The target is a bacterial regulatory protein.

Target sequence: MKRIPVDTTKLRILAAGQPAPATNPDGSPRLNRAGQALTNVPVLVLAEGGRPESVNVRVPSPVPPLGDLAPLRFTGLVAWHWTLDNGRSGVSLTAEAVHVDGAPKAASAGSR

Starting binder sequence: SPAASISILFDFFLSGSAAANYDLNEFFLQVGDVDEVFASMSKKELKQLLKGMKKYYKKNGLDDEEDRAAYNSMMRSLKKEMKKQ

This is the structural model for those sequences.
């Protein structure tokens, strides 16, 4: 099943809770291949003409504390719709990074 | 590239790099389009991967719902490609 890049230029994405560590069933931290711990970021996704969606976006740690309904911008946001044989289904969202929209003006000054 | 993705699959499922509770959704991100990757693999490579994936499931189980969905999706794609070849 393909992972689909999400075009966020027409979406409003708002913080819908505090980021929390993503954990395995045994409580251990889930890691990406680079060894980074992962964080679940609860969000509301608002699209023109669509129903608001409440979902988690999984991103590498660290993620700063987020204000209630803070506008967010994700780098490299992708979606994956998954299904199980028992009829359950869901959408997983992952991103490379998250920022509060409009916050890091100094980071865009060409310093990398 | 399909070659890099094949190496990632074999490293994960055949060489034992999957000893920890690795996030299979993150693993899928590294592999990319599995249908494209599997189409580039030989019949022998597909059989080796199938064997490795079955061994991984036996050893580790899949308690997490998202991990189980990821595994099942990959297994379905693998078996579909093996039928074509």
């Amino acid at each position: 099943m393909k992972r689909i890049p999400v075009d966020t230029t027409k979406l409003r994405i708002l913080a819908a809770g505090q980021p929390a560590p993503a954990t395995n069933p045994d409580g251990s931290p889930r890691l990406n291949r680079a060894g980074q711990a992962l964080t679940n970021v609860p969000v509301l996704v608002l699209a023109e003409g669509g129903r608001p969606e409440s979902v988690n976006v999984r991103v590498p740690s660290p993620v700063p504390p987020l204000g209630d309904l803070a506008p967010l911008r994700f780098t490299g946001l992708v979606a994956w719709h998954w299904t199980l044989d028992n009829g359950r289904s869901g959408v997983s969202l992952t991103a490379e990074a998250v920022h509060v929209d409009g916050a890091p003006k100094a980071a865009s000054a060409g310093s990398r | 590239s399909p070659a890099a993705s094949i190496s990632i699959l074999f490293d994960f499922f055949l060489s034992g790099s999957a000893a920890a509770n690795y996030d299979l959704n993150e693993f899928f991100l590294q592999v990319g389009d599995v249908d494209e990757v599997f189409a580039s693999m030989s019949k022998k490579e597909l059989k080796q991967l199938l064997k490795g994936m079955k061994k991984y499931y036996k050893k580790n189980g899949l308690d997490d719902e998202e991990d189980r969905a990821a595994y099942n999706s990959m297994m379905r794609s693998l078996k579909k490609e093996m039928k074509k070849q």

All structures and binding effects described here are inferred by computation, not observed in experiments.

## Candidate 1: N21→D/N25→D

The starting minibinder, our first parent sequence, has no reliable predicted position on the target, so its contacts are unknown. What happens if N21, in a loop, and N25, in helix 2, both become negatively charged aspartate?

Result: The candidate ranks worse and is set aside. It cannot be placed reliably either, so no contact explains the loss.

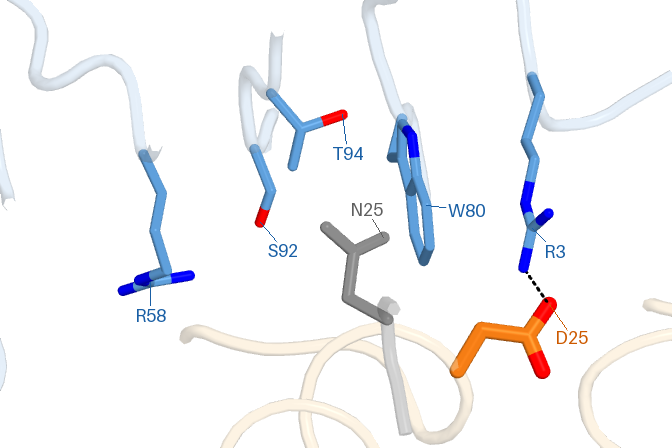
N25→D near target R3, R58, W80, S92 and T94, with the old side chain in gray, the new one in orange and target residues in blue. Dashes in these pictures mark polar contacts in a single prediction; the text counts only contacts that most of the models share.

## Candidate 2: E65→Y/E66→Y

E65 and E66 are neighboring glutamates in the binder's helix 5. How does the design respond when both trade their charge for the aromatic ring of tyrosine?

Result: The pair is expected to hurt. Tyrosine can bury a broad surface, but no dependable binding arrangement emerges, and the effects of the two substitutions cannot be separated.

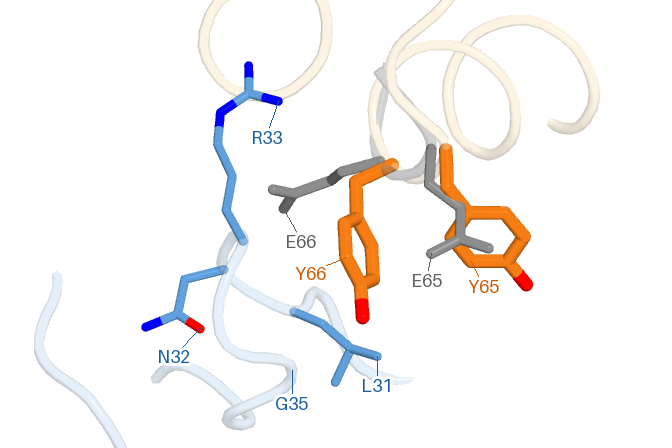
E65→Y/E66→Y near target L31, N32, R33 and G35, with the old binder laid onto the new pose.

## Candidate 3: D64→Q/E66→F

Binder D64 lies in the loop just before helix 5. What if it becomes neutral glutamine while E66 becomes hydrophobic phenylalanine?

Result: This is a predicted loss, again without a trustworthy pose. Like the previous candidate, it removes two acids from this stretch, which hints that negative charge is useful here.

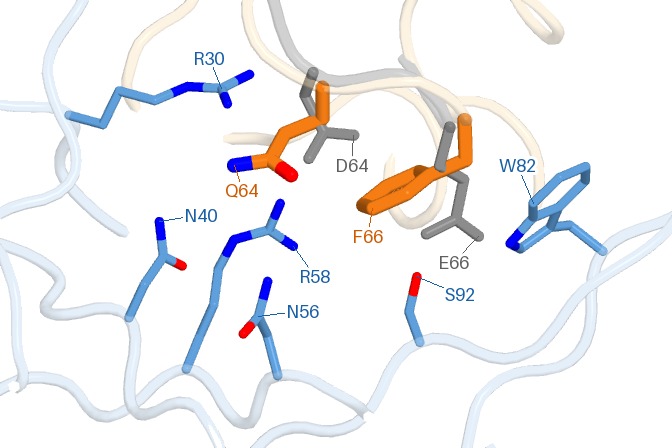
D64→Q/E66→F near target R30, R58, W82 and S92, with the old binder laid onto the new pose.

## Candidate 4: D33→P

Proline restricts the backbone and can stiffen a loop. What does it do in place of the binder's loop residue D33?

Result: The calculation disfavors it. Either the lost charge or the constrained backbone could be responsible, and with neither design clearly docked, the cause stays open.

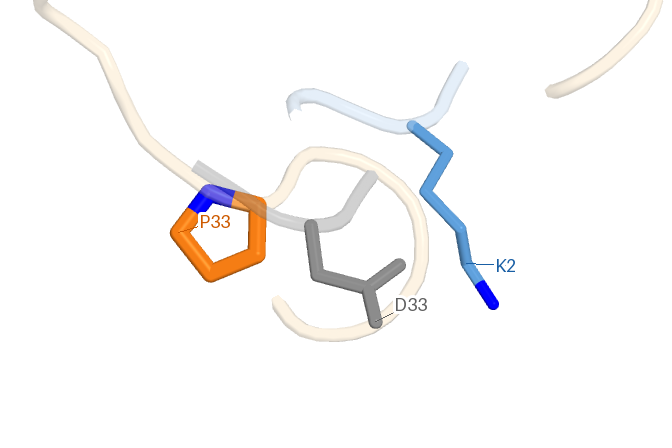
D33→P beside target K2.

## Candidate 5: Q30→Y/E65→Y

What is the effect of placing tyrosines on two different binder helices, at Q30 in helix 2 and E65 in helix 5?

Result: The pair is predicted to be about neutral, and the parent sequence stays. The pose remains uncertain. Since E65→Y is tolerated in this pairing, suspicion for the loss in candidate 2 shifts toward E66→Y.

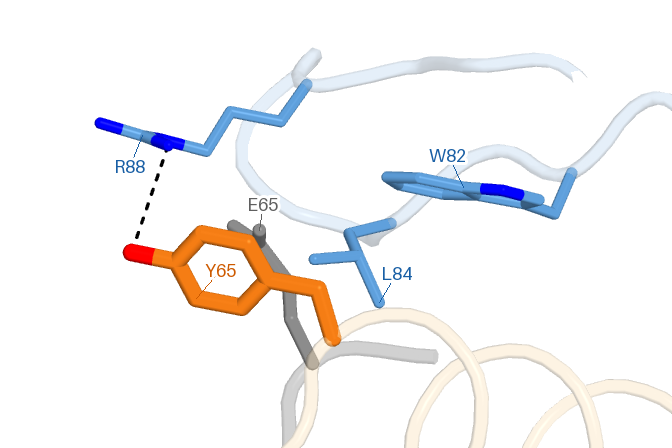
E65→Y near target W82, L84 and R88.

## Candidate 6: E66→Q

Glutamine has nearly the shape of glutamate but no charge. Does that difference matter at binder E66, in helix 5?

Result: E66→Q is predicted to be deleterious. There are no reliable contacts to inspect, but a loss from such a conservative single substitution suggests that the charge itself matters.

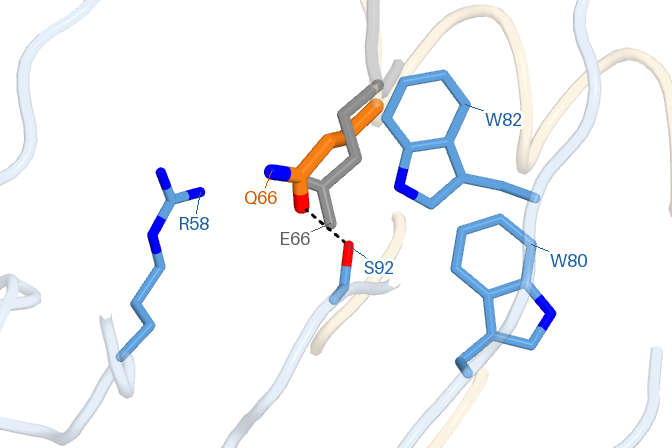
E66→Q near target R58, W80, W82 and S92.

## Candidate 7: E26→R/D67→E

One substitution reverses the charge of E26 in the binder's helix 2, and the other lengthens the acidic D67 in helix 5 by one carbon. How do they fare together?

Result: They rank worse than the parent sequence. The binder still has no settled position, leaving the loss structurally unexplained.

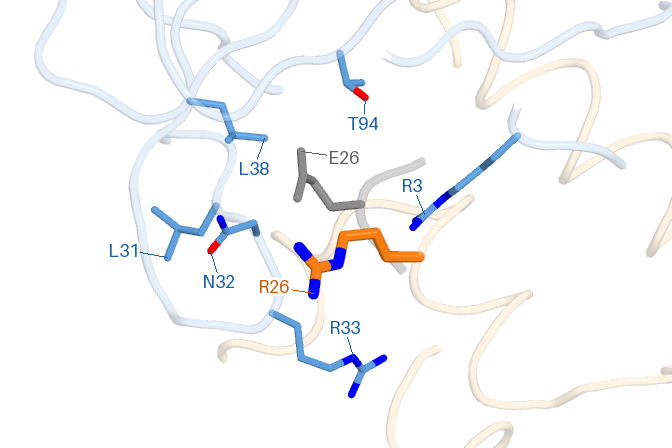
E26→R near target R3, N32, R33, L38 and T94.

## Candidate 8: D64→E/S73→D

What if the binder's loop residue D64 keeps its charge but gains reach, while the small S73 in helix 5 becomes an acid?

Result: This is a predicted gain, and the candidate becomes the parent sequence. The binder now has a confident modelled position, with D73 resting against target W80 and E64 just grazing target P25 and R30. Extra negative charge may suit a site that includes R30, R33 and R58, but the contacts of the two new residues do not clearly explain the gain, and neither can take sole credit.

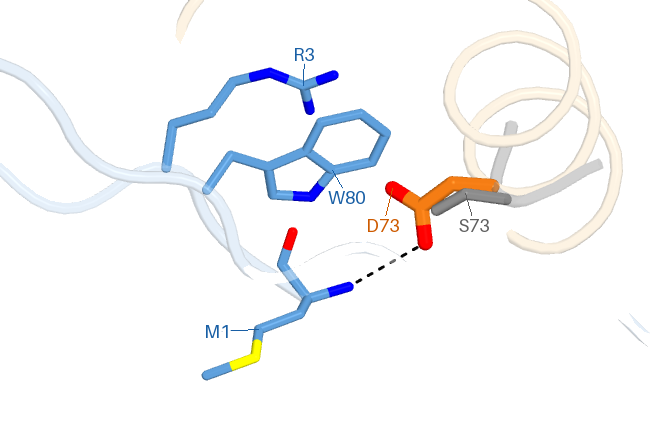
S73→D near target M1, R3 and W80.

## Candidate 9: E26→P/D67→E

In the new parent sequence, E26 of helix 2 lies against target N32, L38 and T94, and D67 of helix 5 forms a salt bridge with target R30. What follows from proline at the first position and a longer acid at the second?

Result: The candidate ranks far worse and loses its defined pose. Proline removes the glutamate's packing surface and may distort the helix, while the longer acid may fit R30 poorly.

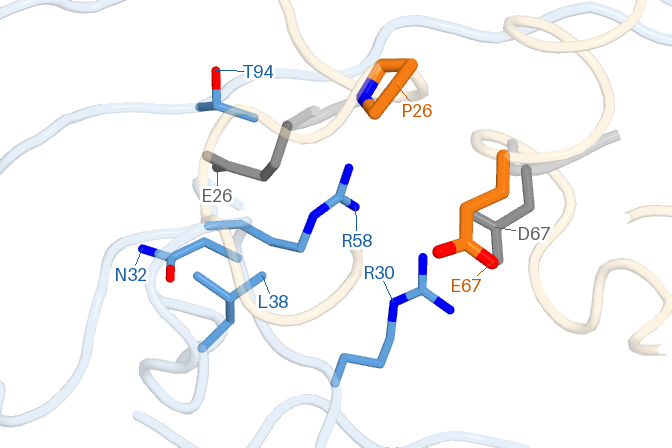
E26→P/D67→E near target R30, N32, L38, R58 and T94, with the variant laid onto the earlier design's pose.

## Candidate 10: N21→W/E66→Y

Binder loop residue N21 hydrogen-bonds to the backbone of target P29, and meets target L31 through packing and a backbone-to-backbone hydrogen bond. Binder E66 pairs with the charge of target R58 and leans on W82. How do large aromatic residues compare?

Result: The calculation strongly disfavors them, and the binder can no longer be placed with confidence. Tyrosine cannot keep the salt bridge, which fits the earlier losses at position 66, and tryptophan may be too bulky for the loop.

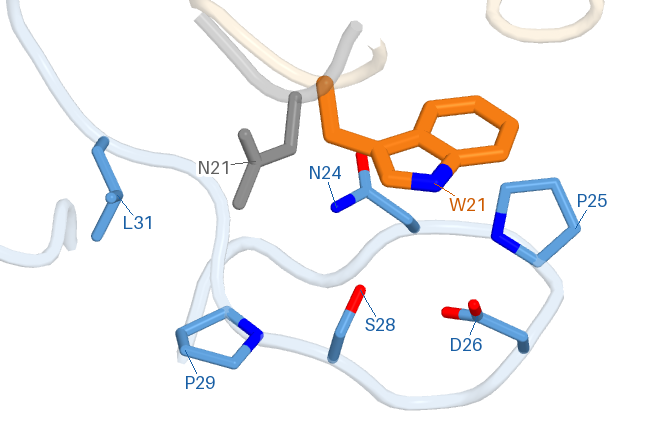
N21→W near target N24, P25, D26, S28, P29 and L31.

## Candidate 11: I8→L/F28→Y

I8, in the binder's helix 1, packs against target R33, while F28, in helix 2, only brushes target R3. What comes of moving a branch on the first and adding a hydroxyl to the second?

Result: These modest changes are expected to hurt, and the pose becomes uncertain. Altered packing, against the target or within the binder, is a possible cause, though no contacts confirm it.

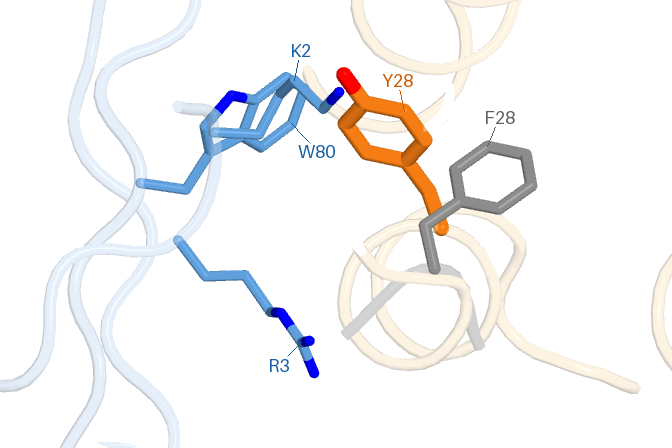
F28→Y near target K2, R3 and W80.

## Candidate 12: D23→F/A70→E

Binder loop residue D23 forms salt bridges with target R30 and R58, packs against R30 and L38, and shares a backbone hydrogen bond with L31. Binder A70, in helix 5, sits on target W80. What if the acid turns aromatic and the alanine turns acidic?

Result: The outcome is a predicted loss, with no dependable pose. Phenylalanine cannot balance the arginines' charge, and glutamate may crowd the tryptophan, so either could be at fault.

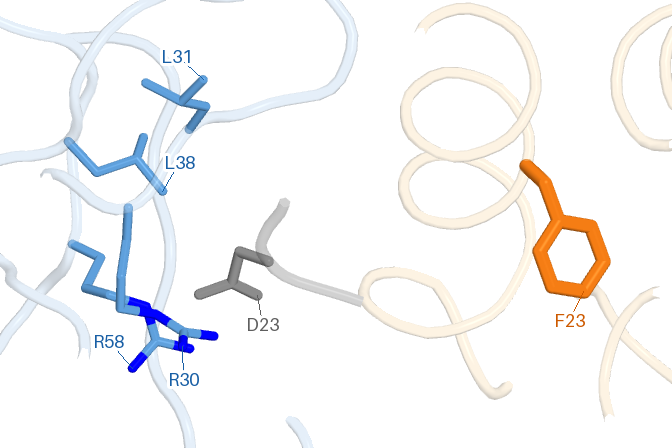
D23→F near target R30, L31, L38 and R58, with the variant laid onto the earlier design's pose.

## Candidate 13: N25→V/D73→Q

Binder N25, in helix 2, hydrogen-bonds to target R3 and S92. Both it and D73, in helix 5, lie against target W80. How does the design fare with nonpolar valine at 25 and uncharged glutamine at 73?

Result: It ranks far better and becomes the parent sequence. V25 keeps the W80 contact without the hydrogen bonds, and Q73 hardly reaches that ring. Elsewhere, binder N21 gains a hydrogen bond to target S28, binder F28 gains packing and a backbone hydrogen bond with target K2, and binder E26 lets go of target L38 and T94.

The broad ring of W80 plausibly prefers a hydrophobic neighbor and less nearby charge, although the two contributions are not separated.

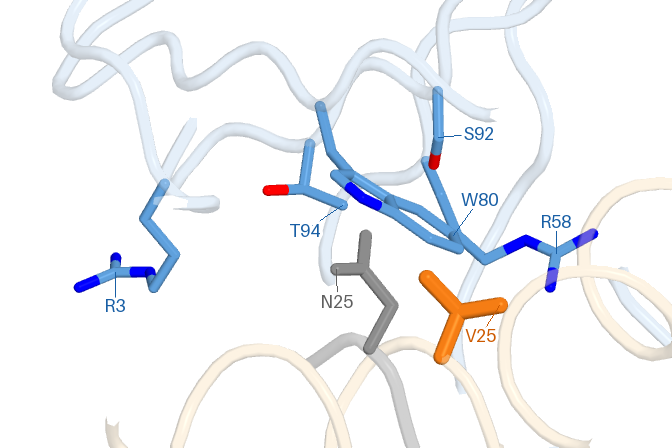
N25→V near target R3, R58, W80, S92 and T94.

## Candidate 14: M74→L

M74, in the binder's helix 5, makes no lasting contact with the target. Does replacing it with leucine make a difference?

Result: The substitution is predicted to be beneficial and joins the parent sequence. L74 has no steady target contact either, and binder F28 loses its backbone hydrogen bond to target K2, so the contacts do not explain the gain. Leucine is less flexible than methionine and may steady the binder's own fold.

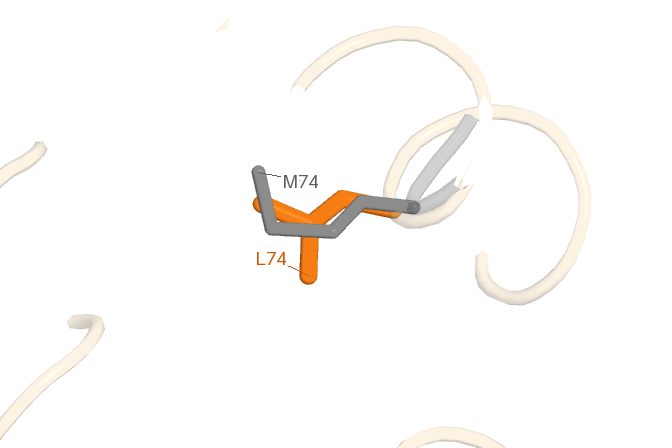
M74→L, with no target residue close enough to be drawn.

## Candidate 15: I8→L/V25→L

Binder I8, in helix 1, touches target R33, and binder V25, in helix 2, touches target W80. What happens when both become leucine?

Result: The predicted loss is large. L8 still meets R33, and L25 reaches target T94 as well as W80. However, binder Y22 shifts from target L31 to R33, binder F27 leaves R33, and binder V31 loses its backbone hydrogen bond to target K2. The new shapes appear to disturb the surrounding fit.

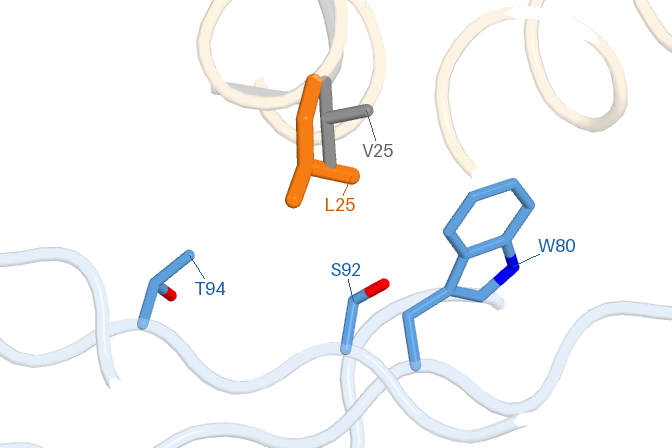
V25→L near target W80, S92 and T94.

## Candidate 16: I8→L/R76→K

Binder R76, in helix 5, has no persistent target partner. What if it becomes lysine while I8, which rests on target R33, becomes leucine?

Result: The combination is disfavored by the calculation. L8 stays against R33, but that arginine loses its salt bridge with binder D11 and its packing with binder F27. Isoleucine may help hold R33 among these partners, though I8→L is not tested alone.

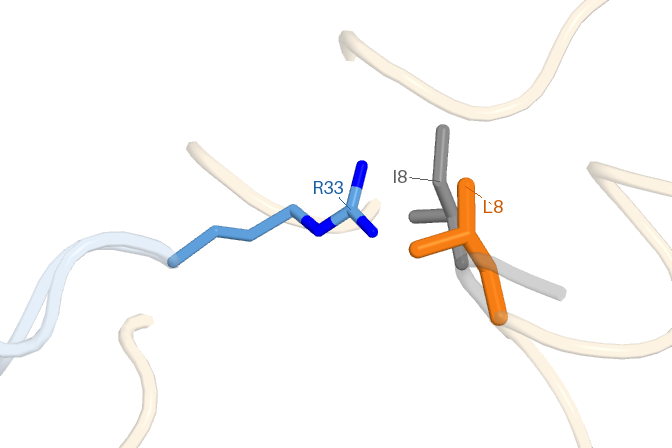
I8→L beside target R33.

## Candidate 17: L29→D/E66→Q

Binder L29, in helix 2, packs against target R3 and W80. Binder E66 has a salt bridge to target R58, packing with W82 and a hydrogen bond to S92. What is the effect of adding a negative charge at 29 and removing one at 66?

Result: The pair is expected to hurt greatly. Q66 retains W82 and S92 but loses the salt bridge, while D29 leaves W80 and only skims R3. Binder F28 trades target K2 and W80 for M1, and binder D11 parts from target R33. New contacts from binder V25 to target R3 and binder E26 to target T94 apparently cannot offset the lost packing and charge pairing.

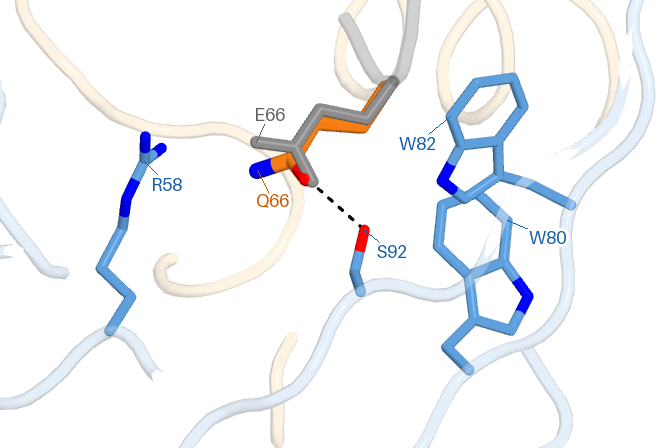
E66→Q near target R58, W80, W82 and S92.

## Candidate 18: V25→L

Binder V25 sits against target W80. With I8 left untouched, how does leucine, one carbon larger, perform at this helix 2 position?

Result: It ranks worse, though by less than in candidate 15. L25 contacts target W80 and T94, and binder D23 gains packing with target R58, but binder I8 loses target R33. The longer side chain may nudge the binder out of its fit, so extra local contact need not mean a better design.

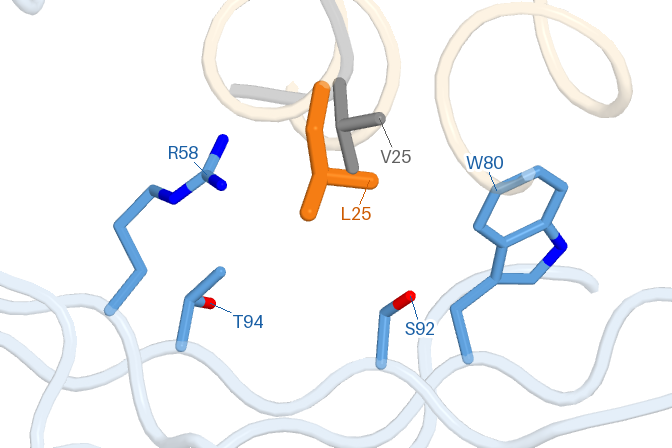
V25→L near target R58, W80, S92 and T94.

## Candidate 19: L29→D

Binder L29 lies across target R3 and W80. What does aspartate do at this helix 2 position when E66 keeps its charge?

Result: The substitution is predicted to be deleterious. D29 loses W80 and makes only glancing contact with target R3 and R33. The backbones of binder V25 and F28 gain hydrogen bonds to R3, and binder E26 gains target T94, but binder D11, N21 and F28 lose their links to target R33, S28 and K2, respectively.

Hydrophobic coverage seems more valuable here than an acid, despite the nearby arginines. The larger loss in candidate 17 suggests that E66→Q adds its own cost.

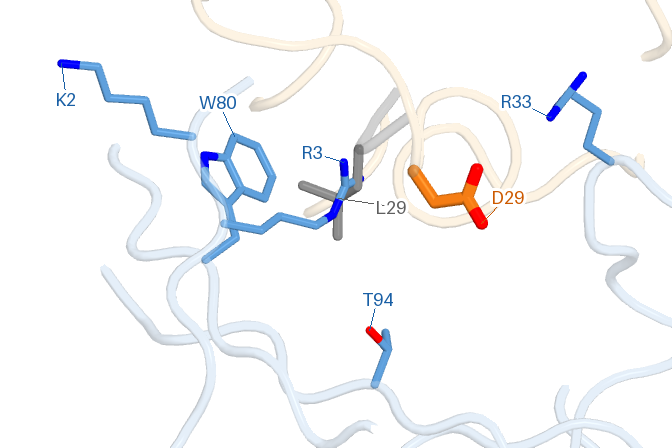
L29→D near target K2, R3, R33, W80 and T94.

## What this target wants from a binder

The best design overall is candidate 14. It carries N25→V/D64→E/S73→Q/M74→L, ranks far better than the start and has a confident predicted interface.

Final binder sequence: SPAASISILFDFFLSGSAAANYDLVEFFLQVGDVDEVFASMSKKELKQLLKGMKKYYKKNGLDEEEDRAAYNQLMRSLKKEMKKQ

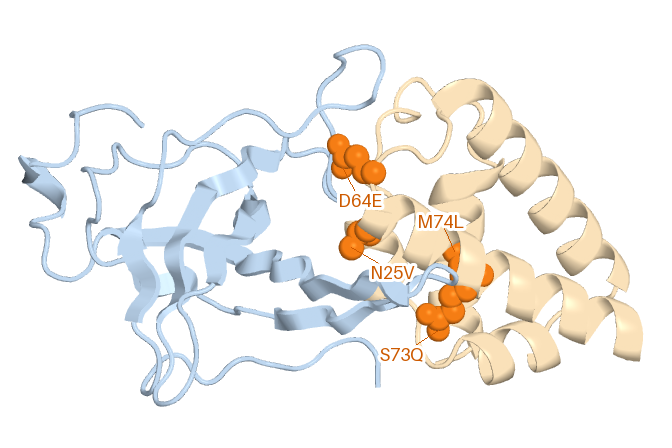
The whole final complex, with the target in pale blue, the binder in pale orange and side chains that differ from the start as orange spheres.

The predictions favor acids placed to meet the target's arginines. Binder D23 and E64 pair with target R30 and R58, D67 with R30, E66 with R58, D11 with R33, and E65 with R88. The evidence is strongest for E66, since every candidate that replaces it ranks worse.

They also favor a closely fitted nonpolar surface around target W80, supplied by binder V25, F28, L29, A69 and A70. Valine is preferred to leucine at 25, and leucine to aspartate at 29. Nearby, the binder's N21 to D23 loop holds target L31 through backbone hydrogen bonds, binder E26 lies against target N32 and L38, and binder I8 and F27 pack on target R33. Away from these contacts, leucine is preferred to methionine at binder position 74.

The calculations argue against neutralizing binder E66, putting an acid at 29 or lengthening V25. With less certainty, because the substitutions come in pairs, they also discourage large aromatics at 21 and 23, proline at 26, leucine at 8 and glutamate at 70.